Fitting a small helical binder to a Kitasatospora repeat protein

A binding site made of beta strands and loops poses a mixed chemical problem. On this TIGR01451 family repeat protein from Kitasatospora, aromatic rings, leucines and prolines lay among acidic side chains and exposed backbone. A binder had to cover the greasy parts without stranding polar groups that would otherwise bond to water.

The target sequence was: MRRRLGPLSRAGTCAAICALATGTTLLGSGPALGEPAPAGHRAAAAAEVHSDLRVIEAEIDPVQPGGTTTLRAVISNDGPGETDAGFAVTVRLPEGATAVGPFFPDNCHPDTEADDLLCHFDTGLPVLRSASVEVPVRVEAGLHPGDQLEDGLVTVYDPDQPEITHSRPFAIDIV

The starting design was a 64-residue minibinder: MSFYENPNKRMTDEDYDELYRAVEEGRIPLDEAERILDIQIRKHSSKHASRIMQLRKLVREKRQ

Predicted starting complex, target first:
């Protein structure tokens, strides 16, 4: 429960303001769309929200033994916060599959000590927008139709809450 | 081995813990910490991705 801070509390002592206007409504009723709120009225509140990145899709078409197919994953930001900070996605491939280029984003690379691919997005993800990861893979030639390579996993690391991750499993069907 | 001397080498768990403390305590310039982390995330470790991202968050917080 360590609150880091950031968008959370320190700015939150900001009753500095516009106390009267402490985010609240003095704001009265009626969404005062034309009324300029005091300058700090929502910037301070927004500083305490954070992004919530999730893997909303991890799909891969079936493939013949020895063939190539592409994992397609989609990351979204459920909000309520936006972030401009870069974030990371890892892809663990099932045993029997090997990543082959080219990758999307360009900034993906295999981890030489694990069976994972690490991708990095240099910019953040606005609320309700998505980012894609595309990883072509080749599967072993000795597989048989009907086999399934299990235990694939896509994980996103939220830049505002990197200790809490979200993952989505996938498997590769051999046809 | 010190990540100051060879930042291109894969950092160990102990290296990340020390870098975290150095950032917390203000013993390393923030630009340098960020550069080290950028090297690690671009070259190495899916298994340390969470630690790298936690360190990047700490650096952002220290900047303001």
């Amino acid at each position: 429960m360590r609150r880091r801070l950031g968008p959370l509390s320190r700015a939150g002592t900001c009753a500095a303001i516009c106390a009267l206007a402490t985010g609240t409504t003095l704001l009265g009723s009626g969404p005062a769309l034309g009324e300029p709120a005091p300058a700090g009225h929502r910037a301070a509140a927004a500083a305490e929200v954070h992004s919530d990145l999730r893997v909303i899709e991890a799909e891969i078409d079936p493939v013949q033994p020895g063939g190539t197919t592409t994992l397609r994953a989609v990351i979204s930001n459920d909000g309520p916060g936006e972030t401009d900070a870069g974030f990371a996605v890892t892809v663990r491939l099932p045993e029997g599959a090997t990543a082959v280029g080219p990758f999307f984003p360009d900034n993906c690379h295999p981890d030489t000590e694990a069976d994972d691919l690490l991708c990095h997005f240099d910019t953040g993800l606005p609320v309700l927008r998505s980012a894609s990861v595309e990883v072509p893979v080749r599967v072993e030639a000795g597989l048989h139709p009907g086999d399934q390579l299990e235990d694939g996993l896509v994980t996103v690391y939220d830049p505002d809450q990197p200790e809490i991750t979200h993952s989505r499993p996938f498997a590769i069907d051999i046809v | 081995m010190s990540f100051y001397e060879n930042p291109n080498k894969r950092m160990t768990d102990e290296d990340y813990d020390e870098l975290y403390r150095a950032v917390e305590e203000g013993r390393i310039p923030l630009d340098e910490a960020e550069r080290i982390l950028d090297i690690q995330i671009r070259k190495h470790s899916s298994k340390h991705a969470s630690r790298i991202m936690q360190l990047r968050k700490l650096v952002r917080e220290k900047r303001q």

Every structure and effect on binding described here came from computation, not from experiment. Each variant was built on the incumbent, the best design up to that point, and compared with it. Below, positions up to 64 belong to the binder and higher numbers to the target.

The first variant combined M53F and Q54D in helix 3. The binder's Met53 had nestled against the target's Phe87, Ala88, Pro159 and Pro162, with Gln54 also on Pro162. The modelled interface deteriorated sharply, and no reliable placement emerged. A rigid ring may have fitted poorly where methionine could bend, or the aspartate may have been repelled by the acidic loop around Pro162.

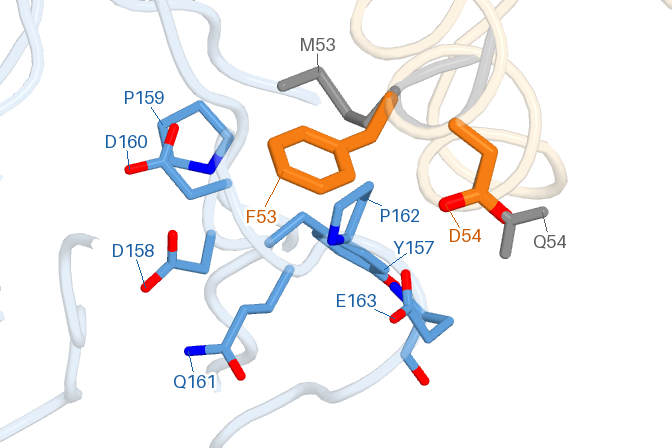
M53F and Q54D are overlaid on the earlier pose near Tyr157 to Glu163, with old side chains gray, new ones orange and target residues blue. Throughout, dashed lines are the polar contacts of just the one model drawn; the description keeps to bonds found in a majority of the models.

Next came R10H, S50Y and K57H. Arg10, in a loop, had formed salt bridges with Asp111 and Glu113. In helix 3, Ser50 had touched Tyr157 and hydrogen-bonded to the Pro162 backbone, while Lys57 lay across Asp160 and Pro162, bonding to the Asp160 backbone. Computed binding went down steeply, leaving the pose uncertain. Tyrosine was perhaps too large for the serine's place, and histidine would lack lysine's reach.

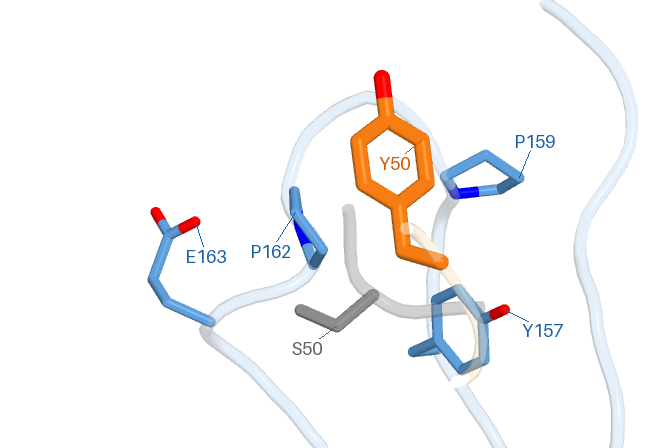
S50Y is shown with the target's Tyr157, Pro159, Pro162 and Glu163.

A49W, M53K and K57Y altered one face of helix 3, where Ala49 had rested on Tyr157, Met53 on the Phe87 patch and Lys57 on the Asp160 loop. The set was predicted to destabilize the complex severely, and its contacts could not be trusted. Crowding by tryptophan and a charge on a nonpolar patch were both plausible causes.

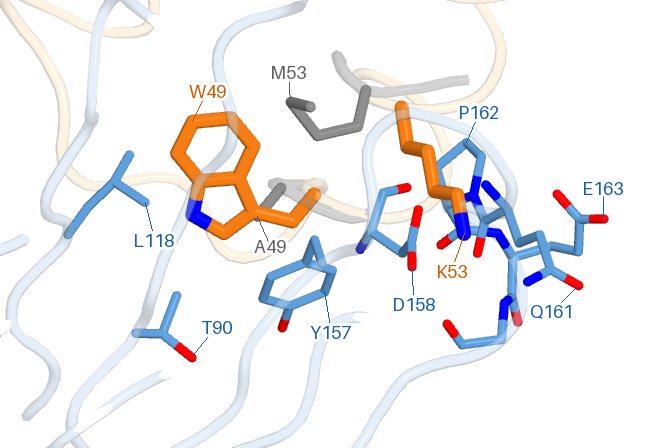
M53K and A49W are laid onto the earlier pose near Thr90, Leu118, Tyr157 and Pro162.

M53Y and Q54K replaced the methionine on the Phe87 patch and the glutamine beside Pro162. This pair was expected to reduce affinity, and the binder's position was unresolved. Lysine should suit acidic surroundings, which cast some suspicion on the bulky tyrosine, though neither was tried alone.

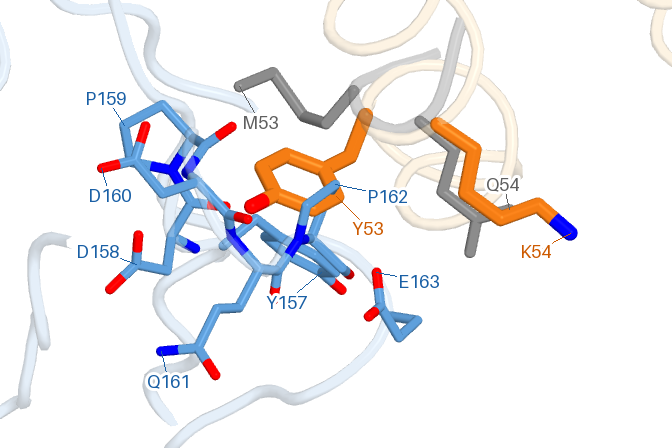
M53Y and Q54K are superimposed on the earlier pose beside Tyr157 to Glu163.

Another variant carried Y20E, R42H and E61M. Tyr20 in helix 1 and Glu61 in helix 3 had no lasting target contact, but Arg42 in helix 2 had a backbone hydrogen bond to His109 and a salt bridge with Asp122. The mutations were expected to hurt badly, with no dependable docking. A short, mostly neutral histidine would struggle to keep that salt bridge, although the other changes could have disturbed the binder's fold.

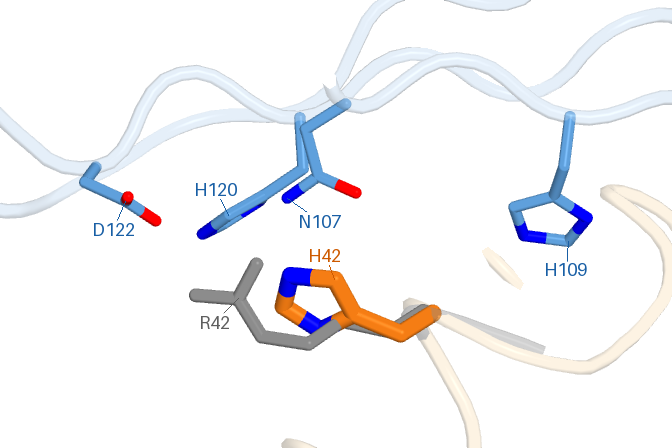
R42H is placed on the earlier pose near Asn107, His109, His120 and Asp122.

R42L, K43R and M53P changed the arginine by His109 and Asp122, a loop lysine with no regular partner, and the methionine against Phe87. Computed binding went down, and the complex had no well-defined arrangement. Proline lacks the amide hydrogen that a helix relies on, so it may have distorted helix 3, while leucine could not pair with Asp122.

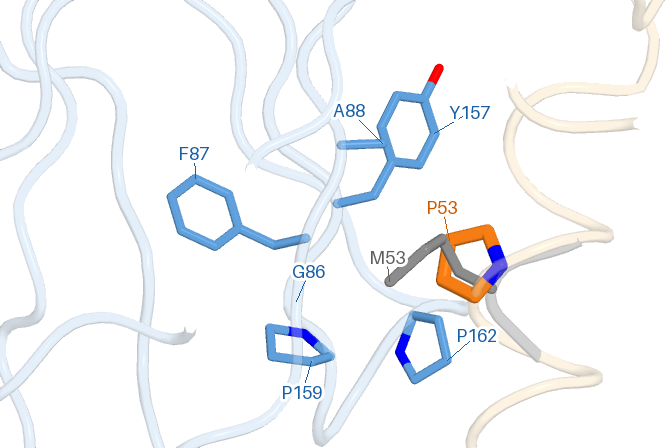
M53P is overlaid on the earlier pose among Phe87, Ala88, Pro159 and Pro162.

S45L was paired with R60D. Ser45, in the loop before helix 3, had only grazed Asp111 and Leu118, whereas Arg60 in that helix leaned on Ala85 and hydrogen-bonded to the Pro159 backbone. The modelled interface deteriorated greatly and yielded no credible pose. Aspartate could not donate that bond and would bring negative charge toward Asp160, a possible explanation.

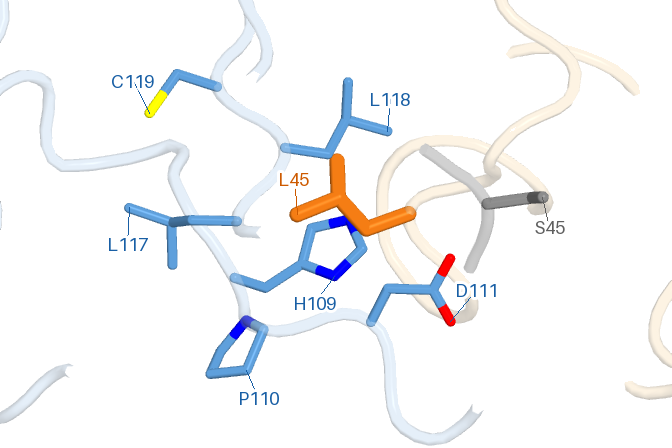
S45L is set on the earlier pose near His109, Asp111 and Leu118.

R10V, H44N and S50A followed. Arg10 had paired with Asp111 and Glu113, His44 in the loop before helix 3 had brushed Asp111, and Ser50 had met Tyr157 and the Pro162 backbone. Together they were predicted to stabilize the complex substantially, and this variant became the incumbent. Asn44 hydrogen-bonded to the backbone of His109, Pro110 and Asp116 and settled against His109, Pro110 and Asp111. Val10 made no persistent contact, and Ala50 kept Tyr157 but lost the hydrogen bond. Asparagine's compact amide suits exposed backbone and may have driven the gain, though it was not isolated. The Arg10 salt bridges were evidently dispensable here.

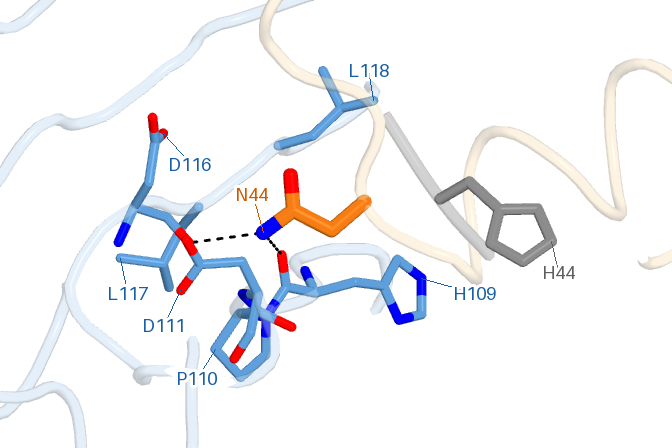
H44N is shown beside His109, Pro110, Asp111 and Asp116.

M53F and Q54D were then tried on this incumbent, where Met53 still lay on Phe87, Ala88 and both loop prolines, and Gln54 on Pro162. The pair was expected to reduce affinity drastically, again without a settled pose. Failing in both backgrounds suggested a local mismatch of shape or charge.

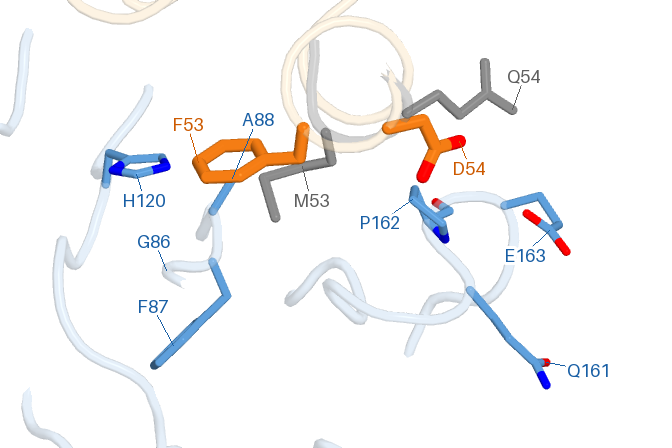
M53F and Q54D are laid onto the earlier pose near Phe87, Ala88, His120 and Pro162.

I41S, S45V and Q54Y came next. Ile41 in helix 2 had pressed against His120, Ser45 had skimmed Leu118, and Gln54 had touched Pro162. Computed binding dropped a long way, and no placement was convincing. Serine would give up the nonpolar cover over His120, although crowding by either larger newcomer could also have mattered.

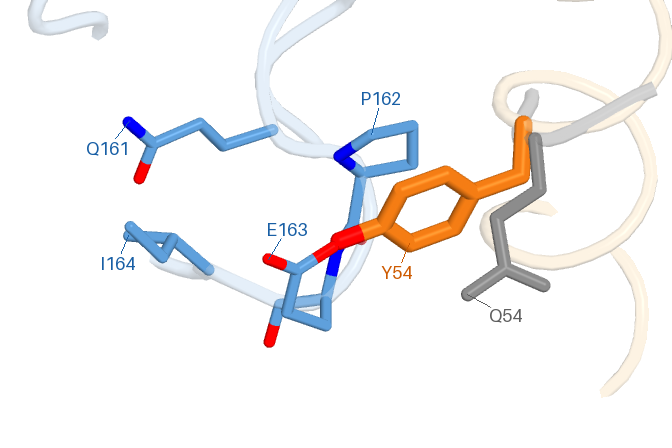
Q54Y is superimposed on the earlier pose next to Gln161, Pro162, Glu163 and Ile164.

Y20F, R42K and R56M changed a tyrosine with no stable target contact, the arginine now resting on His109, and a helix 3 arginine lying against His120. The modelled interface improved, and all three were carried forward. Lys42 and Met56 kept the same partners, and Phe20 stayed out of the interface. Elsewhere, Asn44 gained contact with Leu118 but lost its bond to Pro110, and Arg60 lost a salt bridge it had formed with Asp160. These shifts did not clearly explain the gain, though methionine may have covered His120 without the cost of burying a charge.

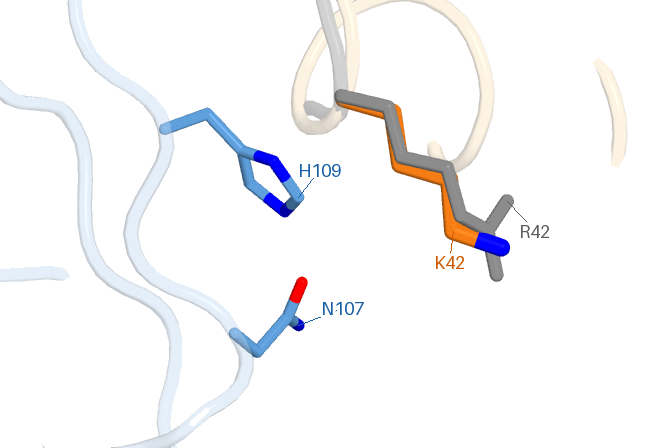
R42K is shown with the target's Asn107 and His109.

The following variant held K42Y, A50L and I52V. Lys42 had lain on His109 and Ala50 on Tyr157, while Ile52 in helix 3 had made only glancing contact with Leu118. These were expected to hurt considerably, and the binding geometry was indeterminate. Leucine may have overfilled position 50, or tyrosine may have been a poor substitute for a flexible cation.

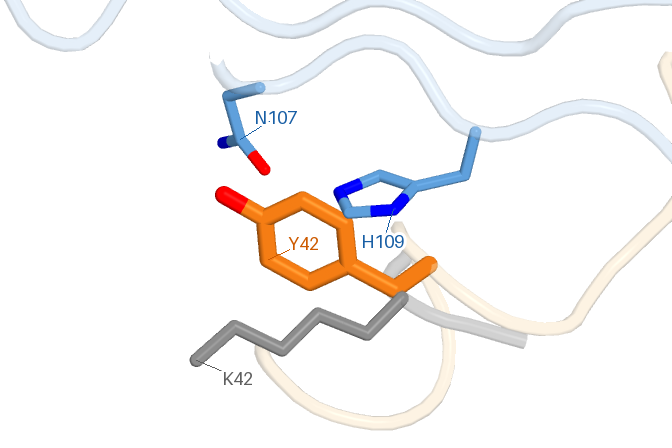
K42Y is placed on the earlier pose beside Asn107 and His109.

N8Y, Q54D and K57A involved a loop asparagine with no consistent partner, the glutamine on Pro162, and the lysine spanning Asp160 and Pro162. A large destabilization of the complex was predicted, with no trustworthy contacts to inspect. Adding an acid while removing a base probably made helix 3 a poorer match for this acidic loop.

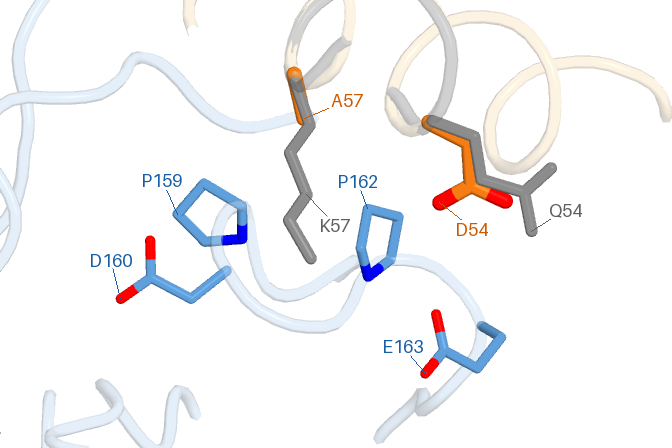
K57A and Q54D are overlaid on the earlier pose near Pro159, Asp160, Pro162 and Glu163.

S46A, M53L and R60G replaced a loop serine hydrogen-bonded to Asp116, the methionine on the Phe87 patch, and the arginine meeting Ala85 and Pro159. Computed binding went down heavily, and the binder found no clear seat. With hydrogen-bonding side chains removed at both ends of the helix, the result said little about leucine itself.

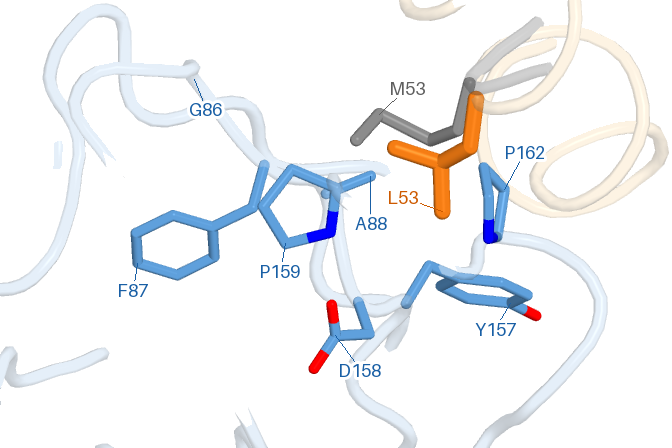
M53L is set on the earlier pose among Phe87, Ala88, Pro159 and Pro162.

Q40L accompanied A50F. Gln40 in helix 2 had scarcely reached Leu118, and Ala50 had sat against Tyr157. The modelled interface deteriorated markedly, and its pose was unreliable. As with tyrosine and leucine at position 50, a large side chain may have propped the helix away from the target.

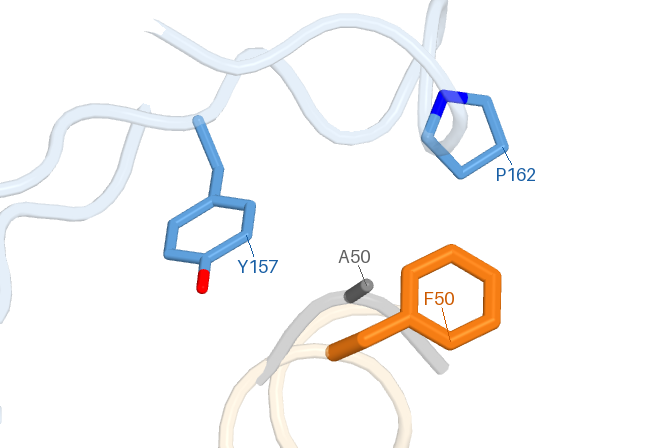
A50F is shown next to Tyr157 and Pro162.

M53Q, Q54E and R60K all fell in helix 3, at residues that had touched the Phe87 patch, Pro162, and Ala85 with Pro159, respectively. Affinity was expected to fall greatly, and no firm model of the complex resulted. Although similar in size, the replacements put a polar amide on a greasy surface, an acid near Glu163 and a shorter donor near Pro159, any of which might have been costly.

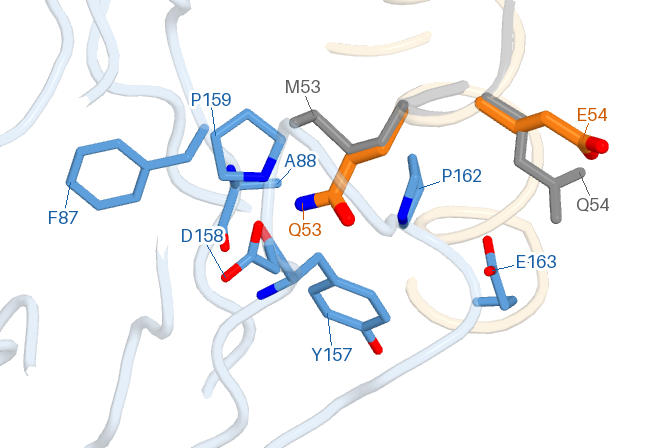
M53Q and Q54E are laid onto the earlier pose near Phe87, Ala88, Pro162 and Glu163.

N44A was combined with A50S. Asn44 had bonded to the His109 and Asp116 backbone and also touched Pro110, Asp111 and Leu118, while Ala50 had rested on Tyr157. The pair was expected to enhance affinity and was kept. Ser50 retained Tyr157 and restored the hydrogen bond to the Pro162 backbone, and Ala44 bonded to His109 through its own backbone. Lys42 exchanged packing on His109 for a backbone hydrogen bond. Ser46 lost its bond to Asp116 but gained contact with Thr90 and a backbone bond to Asp111, and Met56 left His120. The loop seemed to have reseated, so asparagine was not essential, and a small residue at 44 may have been enough.

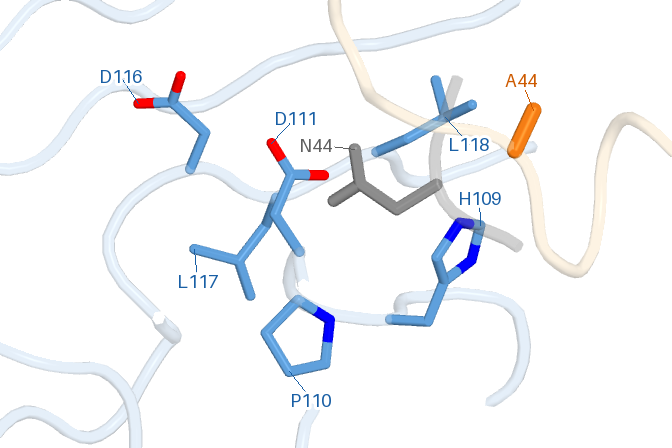
N44A is shown with His109, Pro110, Asp111, Asp116 and Leu118.

That variant was the best overall, with a confidently modelled interface and computed binding far above the start. It carried R10V, Y20F, R42K, H44A and R56M, with position 50 back to serine.

Its sequence was: MSFYENPNKVMTDEDYDELFRAVEEGRIPLDEAERILDIQIKKASSKHASRIMQLMKLVREKRQ

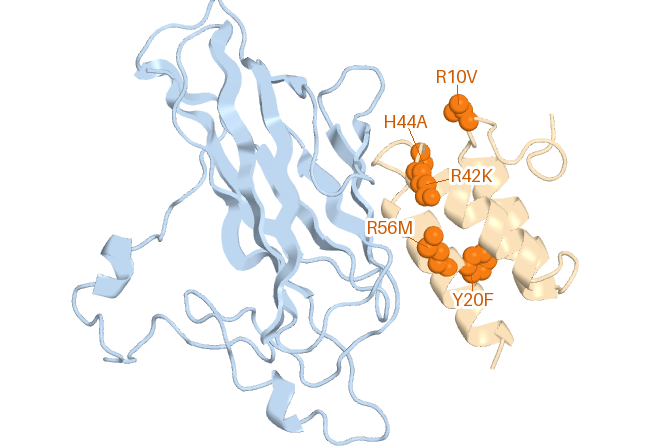
The whole final complex is shown with the target pale blue, the binder pale orange and side chains that differ from the start as orange spheres.

The predictions favored a binder whose helix 3 lay closely along the target's Phe87 patch and the stretch from Tyr157 to Pro162. That meant small residues at 49 and 50 against Tyr157, flexible nonpolar Met53 on Phe87, Ala88 and the prolines, neutral Gln54 on Pro162, and long basic Lys57 and Arg60 reaching the loop's backbone. Alongside, they favored nonpolar Ile41 on Leu118 and His120, lysine at 42, and compact residues at 44 and 46, where the binder's backbone bonded to His109 and Asp111. The Arg10 salt bridges were not needed. Because mutations always came in groups, the cautions remain inferences, but the predictions argued against bulk at 49 and 50, replacing Met53, acids facing the Asp160 loop, and shortening the side chains at 57 and 60.